The target is a predicted ArsR-family transcription repressor from Mycoplasmatota.

Target sequence: METTKILTILSKEVKLKLLIHLFSCVDNECEVNTFVEIFQEKQANISKHLNDLKKANLVGSRKVSTSVYYYMLDEAKQKYGKLLEEIMNLEALEKLTCKCNLK

Starting nanobody, numbered sequentially along the chain: QVQLVESGGGLVQAGGSLRLSCAASGFTVDGTIMWWYRQAPGKEREWVAAIMYSGKNIWYADSVKGRFTISRDNAKNTVYLQMNSLKPEDTAVYYCNVLLYEGGRYSRSYWGQGTQVTVSA

Predicted complex (target, then binder):
């Protein structure tokens, strides 16, 4: 029932958008404040959703000084990367992809 | 074991073309993000192109957009970089790269040994 669990998670718009951003962040981790700016959501709401994604083993975090950085776990990328890419294309969410890698 | 082997480099005159190959083993390229990077002498390694999980979305560095094409053959477990309209500044060692899960929750980056591309004026 892994597919049913991931579909339940993706049914939450903020979680879907966070994963569309994170799954495209190759070799980089993203800070919480970046998500607040991109998604126009309250920081507490972003943090709650990221924590739910951590509990679901989709996302990891690392604290550096006073900042918390988030990244999609590679196992989750391998399992769900194609699914997320299809959803991104269907919903035209390419603008949410991570610009951290495109300097 | 995970291994990436680049090939297809060589000496070519400006305006010419080369096709690089990256043969992968120990994992399946279908369902990963595969990268091409390059490193010129005395410079830091820079990304060139990426092909996303399904192969439908592709990204290029601005310096190569319109000239280079990344592609993938899942049956051969191989990623390609078609390089057209080559310029002397494209001279570099070209590497393919993958980021894979290695037990625990941390990813590990795998690199090939590289293939030299030299573009003469």
């Amino acid at each position: 029932m892994e597919t049913t669990k991931i579909l339940t998670i993706l049914s939450k718009e903020v979680k879907l958008k966070l994963l569309i951003h994170l799954f495209s962040c190759v070799d980089n981790e993203c800070e919480v404040n970046t998500f607040v700016e991109i998604f126009q959501e309250k920081q507490a709401n972003i943090s709650k959703h990221l924590n739910d994604l951590k509990k679901a083993n989709l996302v990891g975090s690392r604290k550096v000084s006073t900042s918390v950085y988030y990244y999609m776990l590679d196992e989750a990328k391998q399992k769900y990367g194609k699914l997320l890419e299809e959803i991104m294309n269907l919903e035209a969410l390419e603008k949410l992809t991570c610009k951290c890698n495109l300097k | 074991q995970v291994q990436l082997v680049e090939s297809g480099g060589g000496l070519v005159q400006a305006g010419g073309s080369l096709r690089l190959s990256c043969a992968a083993s120990g994992f399946t390229v279908d369902g990963t993000i595969m990268w091409w990077y390059r490193q010129a002498p005395g410079k830091e390694r820079e990304w060139v192109a990426a092909i996303m999980y399904s192969g439908k979305n592709i990204w290029y560095a601005d310096s190569v957009k319109g000239r280079f094409t990344i592609s993938r053959d899942n049956a051969k477990n191989t990623v390609y970089l078609q390089m057209n309209s080559l310029k002397p500044e494209d001279t570099a060692v070209y590497y393919c790269n993958v980021l894979l899960y290695e037990g625990g929750r941390y990813s590990r980056s795998y690199w090939g040994q590289g293939t030299q591309v030299t573009v003469s004026a």

All structures and binding effects here are computed predictions rather than measurements.

The first mutant is Tyr101→Leu, in the binder's CDR3 loop, where the tyrosine rests against the target's Asp74. Its predicted effect on binding: probable impairment. The model cannot place the mutant on the target with confidence. Leucine is greasy and lacks tyrosine's reach and polar tip, so hydrophobicity alone may not be enough here. The starting design remains the baseline, the best design so far and the one on which the next mutant is built.

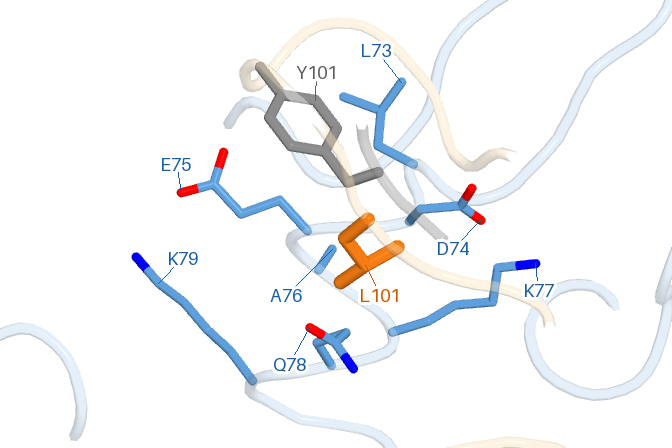
Tyr101→Leu laid onto the baseline pose near target Leu73, Asp74 and Lys77, with the old side chain in gray, the new one in orange and target residues in blue. Here and below, any dashes link polar atoms that lie close in one sampled model; the description keeps to bonds found in a majority of the models.

Tyr101→Asp trades the same ring for a short, acidic side chain. What this does in the prediction, basically, is reduce binding. No reliable bound arrangement emerges, but a negative charge beside the target's Asp74 could well be repelled. Tyrosine stays.

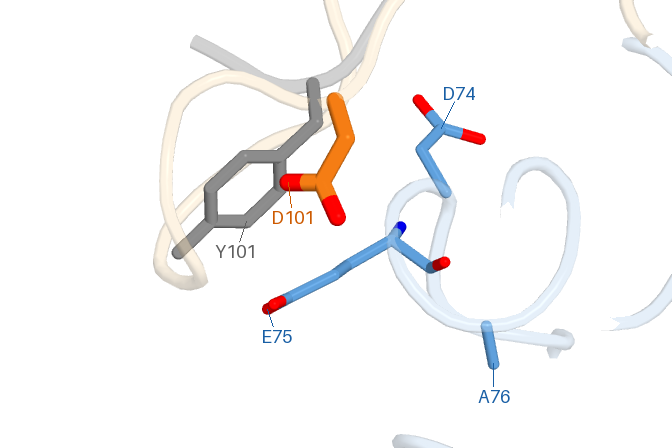
Tyr101→Asp overlaid on the baseline pose, with target Asp74, Glu75 and Ala76.

In CDR2, Ser54→Lys replaces a serine that hydrogen-bonds to the target's Glu85 through both its backbone and its side chain. On a quick computed read, it seems to hurt binding, and the binder's placement becomes uncertain. Lysine might look like a natural partner for glutamate, but it removes the hydroxyl and puts a long, positive side chain near the target's Lys82. Either could be the cost, and serine is retained.

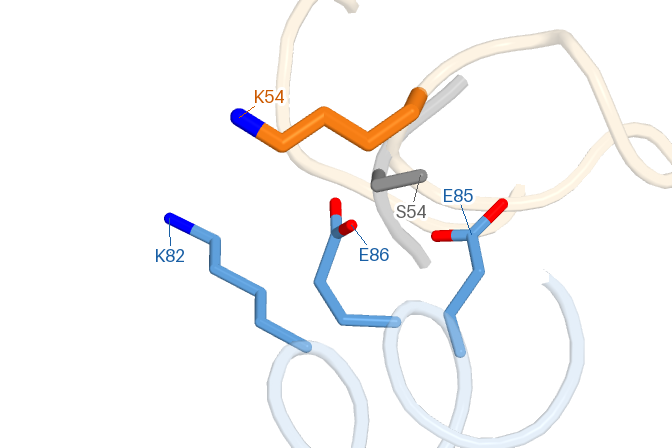
Ser54→Lys beside target Lys82, Glu85 and Glu86.

Lys56→His alters a CDR2 residue that lies against the target's Glu86 and forms a salt bridge with it. Modelling places this mutant below the baseline, without settling on a complex. Histidine is shorter than lysine and mostly uncharged at neutral pH, so it probably cannot maintain the salt bridge. The binder keeps Lys56.

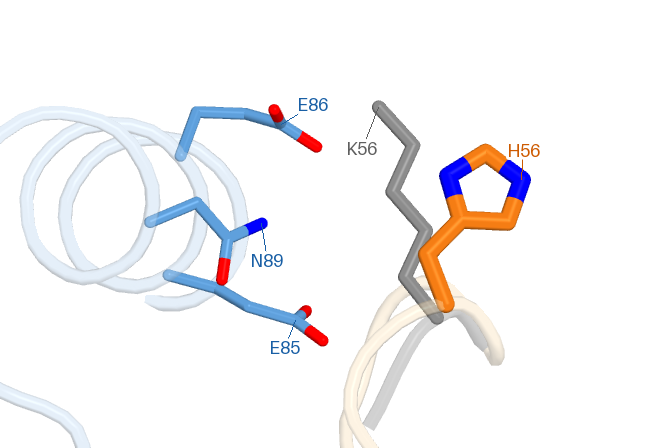
Lys56→His with target Glu85, Glu86 and Asn89.

Tyr53→His/Tyr101→Gly changes two loops at once. In CDR2, Tyr53 nestles against the target's Phe23, Lys77, Gly81 and Lys82, hydrogen-bonds to the backbone of Phe23, and uses its own backbone to bond with target Glu85. The binder's Tyr101 meets target Asp74.

This variant is a weaker predicted binder than the baseline, so neither substitution is kept. There is no dependable structure to inspect. Histidine may fall short of the bond made by tyrosine's hydroxyl, while glycine removes a side chain and may loosen CDR3, but their effects cannot be separated.

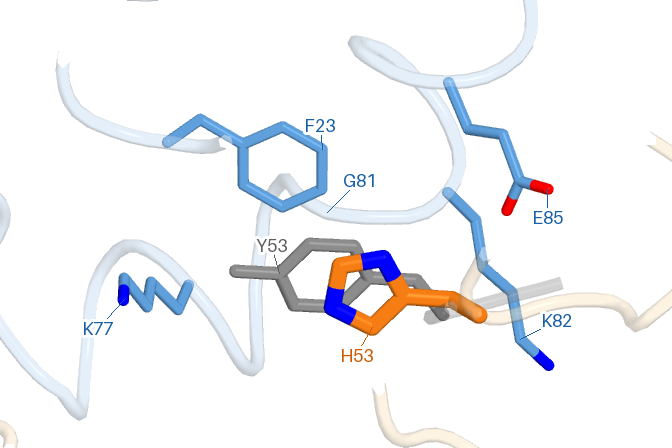
The Tyr53→His substitution among target Phe23, Lys77, Gly81, Lys82 and Glu85.

Gly31→Asn adds a side chain in CDR1, at a spot that only grazes the target's Lys77, Gln78 and Lys82. Owing to this substitution, the modelled complex weakens, and its geometry is left unclear. Such faint contacts do not explain the loss, though the loop may need glycine's small size or backbone freedom. The baseline is unchanged.

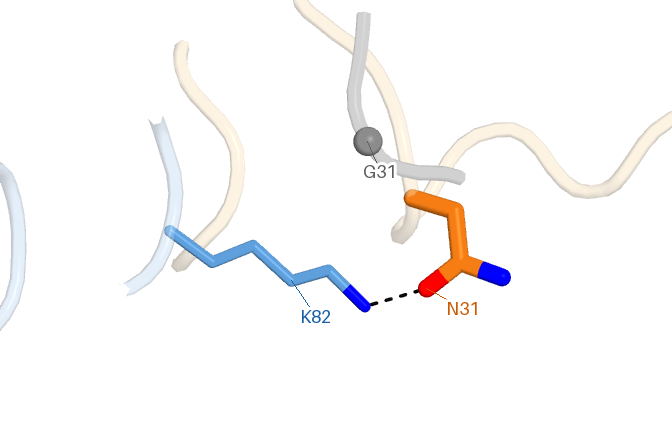
Gly31→Asn next to target Lys82.

Tyr101→Glu puts a longer acid than aspartate in place of the ring that leans on target Asp74. The computed verdict against this target: probable impairment. Again the model finds no convincing fit. With both acids faring poorly, extra length evidently does not rescue a negative charge here, and the mutant is dropped.

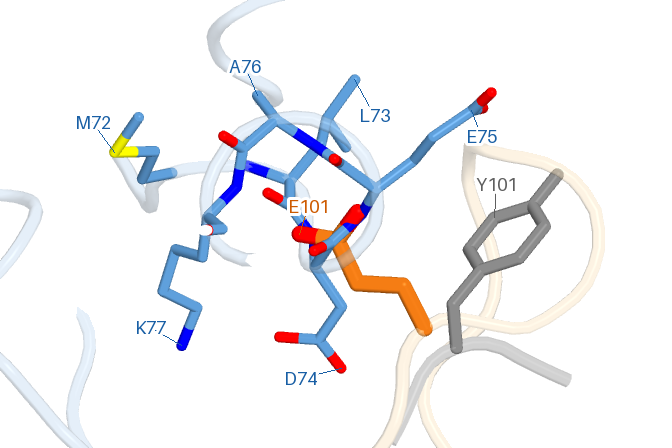
Tyr101→Glu superimposed on the baseline pose, alongside the target stretch from Met72 to Lys77.

Leu99→Tyr enlarges a CDR3 residue that makes only glancing contact with the target's Val26, Asp27, Asp74 and Lys77. In essence, what it does is boost predicted binding. The tyrosine settles against target Val26, suggesting that its larger ring fills space that leucine left open. This mutant becomes the baseline.

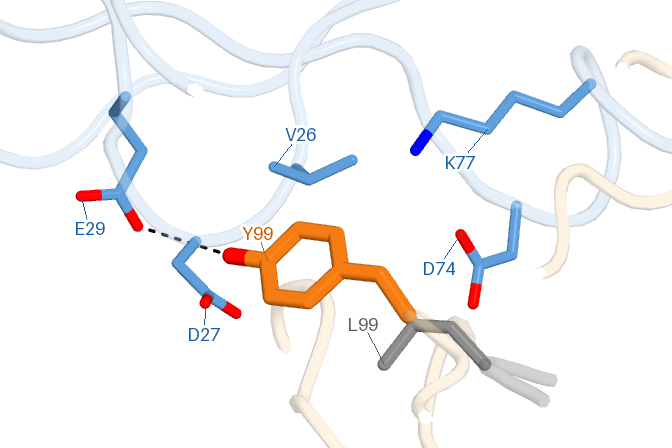
Leu99→Tyr with target Val26, Asp27, Glu29, Asp74 and Lys77.

Tyr101→Leu now comes up on the new background, where Tyr101 touches both Leu73 and Asp74 of the target and makes a backbone hydrogen bond to Asp74. At a glance, the prediction is that it hurts binding badly. No trustworthy complex comes out. Leucine could in principle make the same backbone bond, so the side chain may be what holds this part of the loop in position. Tyr101 remains.

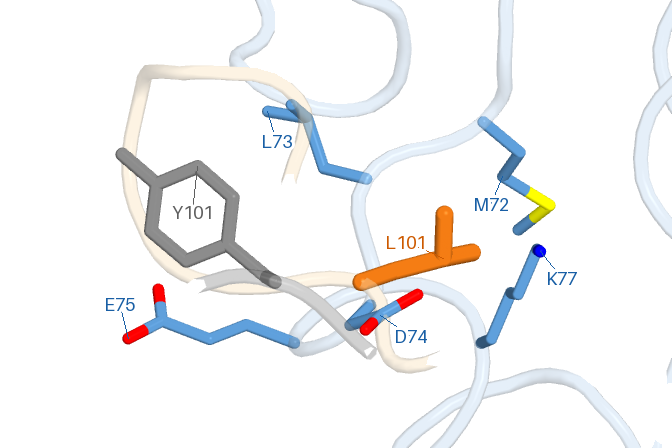
Tyr101→Leu laid onto the updated baseline pose, near target Met72, Leu73 and Asp74.

Ser54→Thr adds a methyl group to the CDR2 serine that hydrogen-bonds to target Glu85. The calculation puts this mutant above the baseline. Threonine preserves the backbone and side-chain bonds, and also fits snugly against the target's Lys82, Glu85 and Glu86. Together with the lysine result, this suggests a site that favors a small hydroxyl-bearing residue and has room for a little more carbon. Thr54 is carried forward.

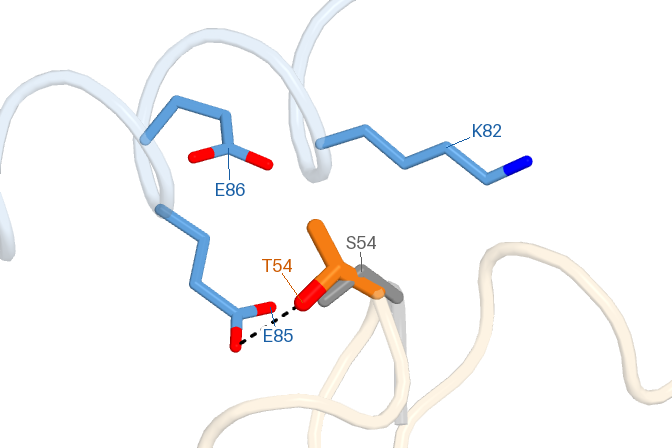
Ser54→Thr beside target Lys82, Glu85 and Glu86.

Ser107→Ala removes the hydroxyl from a CDR3 residue that just brushes the target's Asp27. The resulting variant is expected to bind far more weakly than the baseline, and the model is unsure where it sits. That light contact does not account for so large a drop. Perhaps the hydroxyl helps shape the loop or offers a hydrogen bond at the edge of the interface. Serine is kept.

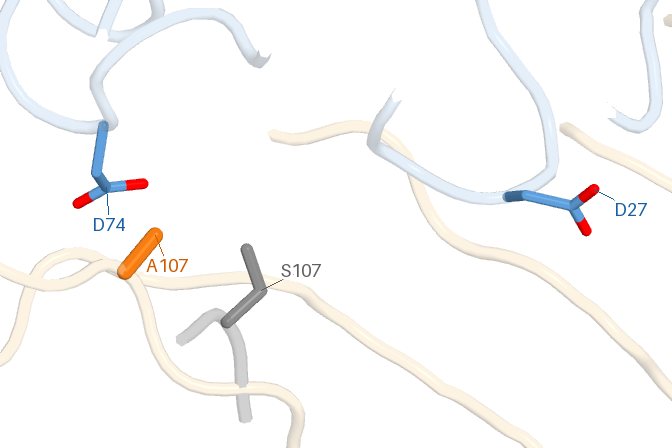
Ser107→Ala with target Asp27 and Asp74.

Nearby in CDR3, Arg105→Leu replaces a charged residue that has only marginal contact with the target's Arg62 and Tyr71. With this change, the predicted complex weakens sharply. No clear binding mode is found, and the contacts again offer little explanation. A hydrophobic side chain may be a poor match for what could be a water-exposed part of the loop. Arg105 stays.

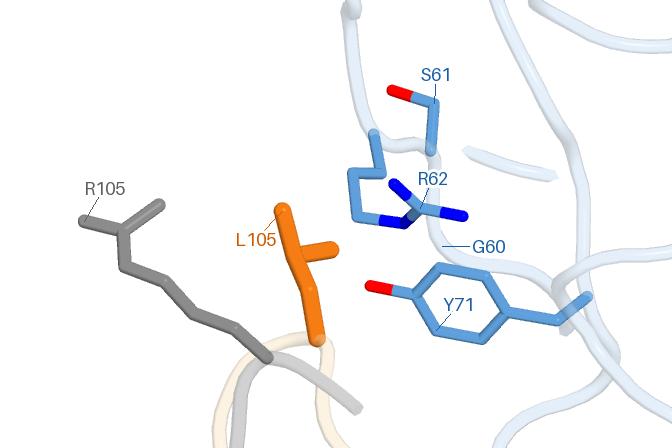
Arg105→Leu overlaid on the baseline pose, near target Ser61, Arg62 and Tyr71.

Ile33→Glu/Tyr53→Phe pairs a CDR1 substitution with one in CDR2. In the current baseline, Ile33 sits against target Ser24, while Tyr53 still lies among target Phe23, Lys77, Gly81 and Lys82 and bonds to the Phe23 backbone. The pair's modelled effect on binding: probable impairment, and a large one.

The mutant cannot be positioned reliably and is set aside. Glutamate may bring a charge into a partly buried spot, and phenylalanine lacks the hydroxyl for the bond to target Phe23. Either or both could be responsible.

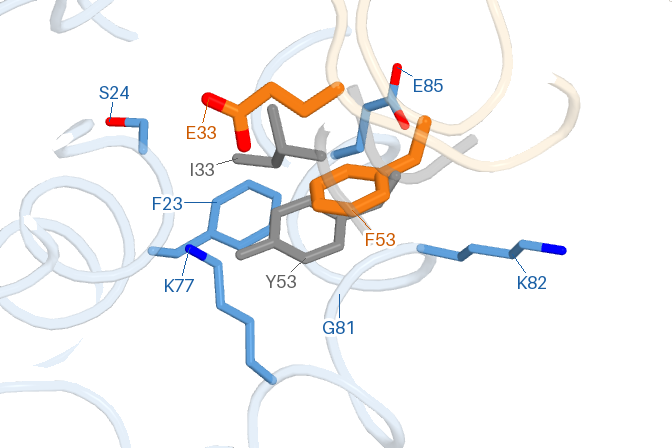
Ile33→Glu/Tyr53→Phe with target Phe23, Ser24, Lys77, Gly81, Lys82 and Glu85.

Gly103→Glu/Tyr106→Lys introduces opposite charges into CDR3. Gly103 has no consistent partner on the target, and Tyr106 lies against target Arg62. What the pair does, basically, is improve computed binding, and both substitutions join the baseline.

Locally, little changes: Glu103 has no regular partner either, and Lys106 still meets target Arg62. Elsewhere, the binder's Leu100 takes over from Tyr101 in resting against target Asp74, and Tyr101 gains a hydrogen bond to the backbone of target Val26. The benefit may therefore come from a rearranged loop, though neither substitution can be credited alone.

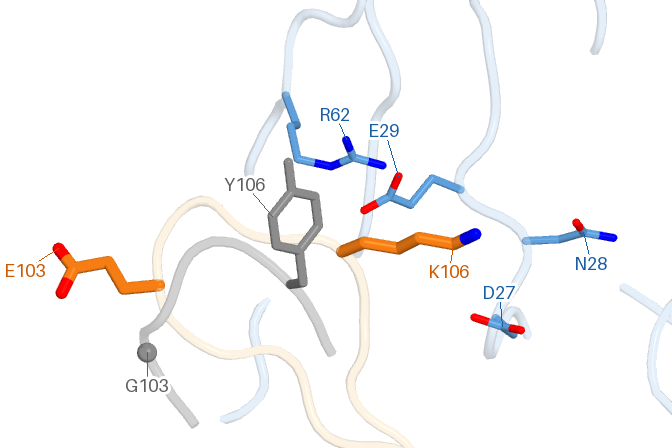
Gly103→Glu/Tyr106→Lys with target Asp27, Asn28, Glu29 and Arg62.

Tyr99→Met swaps a CDR3 ring, now lying against the target's Val26 and Asp27, for a flexible chain. The short reading of the prediction is that it seems to hurt binding. Methionine reaches the same target residues, but the binder's Tyr101 loses its backbone hydrogen bond to target Asp74. The rigid ring may brace the neighboring loop as well as fill space, and it is retained.

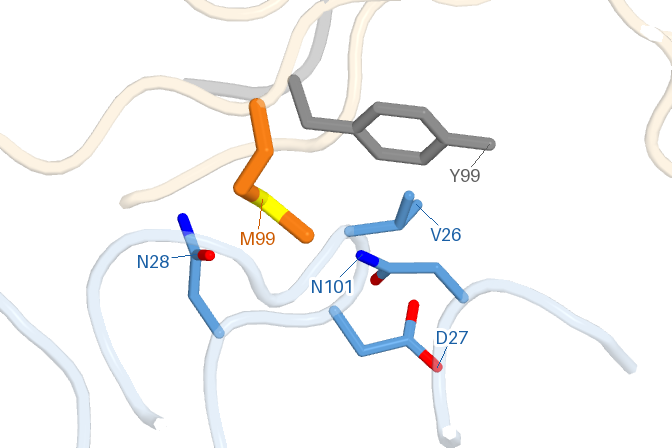
Tyr99→Met near target Val26, Asp27, Asn28 and Asn101.

Tyr99→Leu restores the original residue at that same contact with target Val26 and Asp27. The model ranks it far below the baseline. Leucine touches both residues and target Asn28, and the binder's Met52 picks up target Met88. However, binder Trp35 loses contact with target Asn101, binder Thr54 parts from target Glu86, and binder Tyr101 gives up its bond to the target's Val26 backbone. These scattered losses suggest that Tyr99 helps seat the whole binder, and it stays.

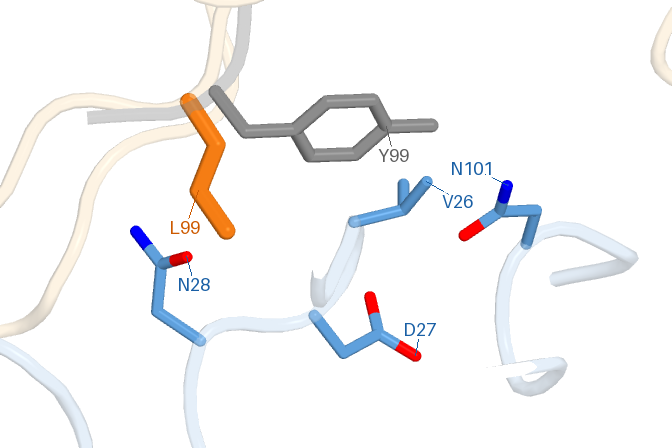
Tyr99→Leu near target Val26, Asp27, Asn28 and Asn101.

Tyr101→Arg replaces a tyrosine that by now lies against the target's Glu29 and Tyr71, bonds to the backbone of target Val26, and holds target Asp74 through its own backbone. This variant is a stronger predicted binder than the baseline and takes its place.

Arginine gives up the Val26 bond but keeps the other contacts and adds a salt bridge to Glu29. Elsewhere, binder Ile33 gains contact with target Val26 and binder Asn57 gains a hydrogen bond to target Glu85, while binder Leu100 leaves Asp74. The salt bridge plausibly outweighs having the target's positive Arg62 close by. Like tyrosine, and unlike leucine or the acids, arginine offers a long reach ending in a hydrogen-bond donor.

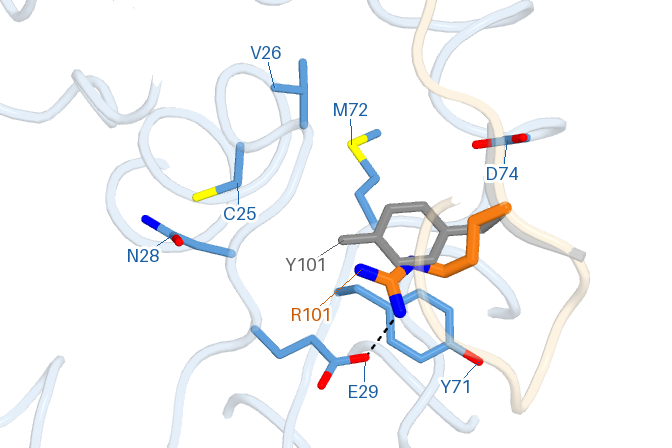
Tyr101→Arg among target Val26, Glu29, Tyr71 and Asp74.

Asp30→Ile puts a branched hydrocarbon in CDR1, where aspartate forms a salt bridge with the target's Lys82. As a result, the computed complex weakens greatly, with no well-defined docking. Isoleucine cannot pair with lysine's charge, which is the likeliest cause. Asp30 is kept.

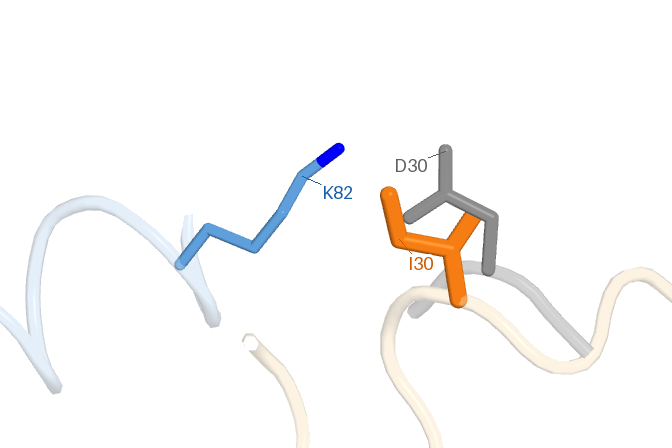
Asp30→Ile superimposed on the baseline pose, beside target Lys82.

The best design overall carries Ser54→Thr/Leu99→Tyr/Tyr101→Arg/Gly103→Glu/Tyr106→Lys. It is predicted to bind far better than the starting nanobody, and its interface is modelled with confidence.

Final sequence: QVQLVESGGGLVQAGGSLRLSCAASGFTVDGTIMWWYRQAPGKEREWVAAIMYTGKNIWYADSVKGRFTISRDNAKNTVYLQMNSLKPEDTAVYYCNVYLREEGRKSRSYWGQGTQVTVSA

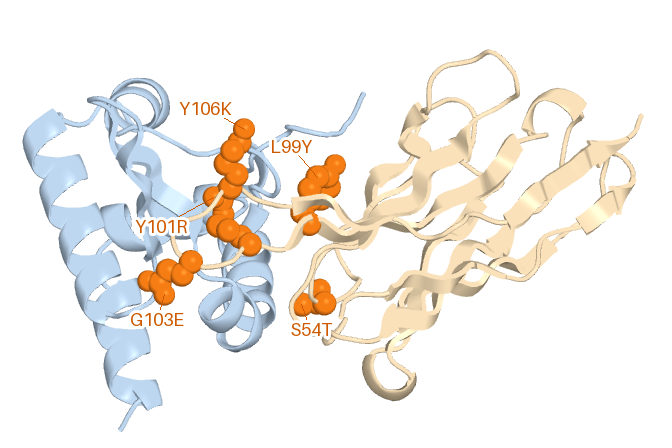
The final complex, with the target in pale blue, the binder in pale orange and side chains that differ from the start as orange spheres.

Against this target, the predictions favor a polar grip on its helical residues Lys82, Glu85, Glu86 and Asn89. The binder supplies an acid at position 30 for Lys82, a lysine at 56 for Glu86, and an asparagine at 57 that bonds to Glu85 and Asn89. Position 54 favors a small hydroxyl-bearing residue, with threonine the best of those tried. Beside these, binder Tyr53 and Met52 cover target Phe23, while binder Ile33 and Trp35 meet target Val26 and the tryptophans at 35, 47 and 59 gather around target Leu102. These packing residues and Asn57 were never changed alone, so the case for them rests mainly on the modelled structure.

In CDR3, the predictions favor tyrosine at 99, against target Val26, Asp27 and Asn101, and a long hydrogen-bond donor at 101, preferably arginine paired with target Glu29. Glu103 and Lys106 are favored as a pair, and in the final model they touch target Leu73 and Arg62, respectively. Binder Ser107 ends up hydrogen-bonded to the backbone of target Val26.

The changes to avoid, by these predictions, are leucine or an acid at binder position 101, leucine or methionine at 99, lysine at 54, and removal of the charges at 30 and 56. The binder's Gly31, Arg105 and Ser107 also deserve caution: each had little contact with the target when it was replaced, yet each replacement lowered predicted binding.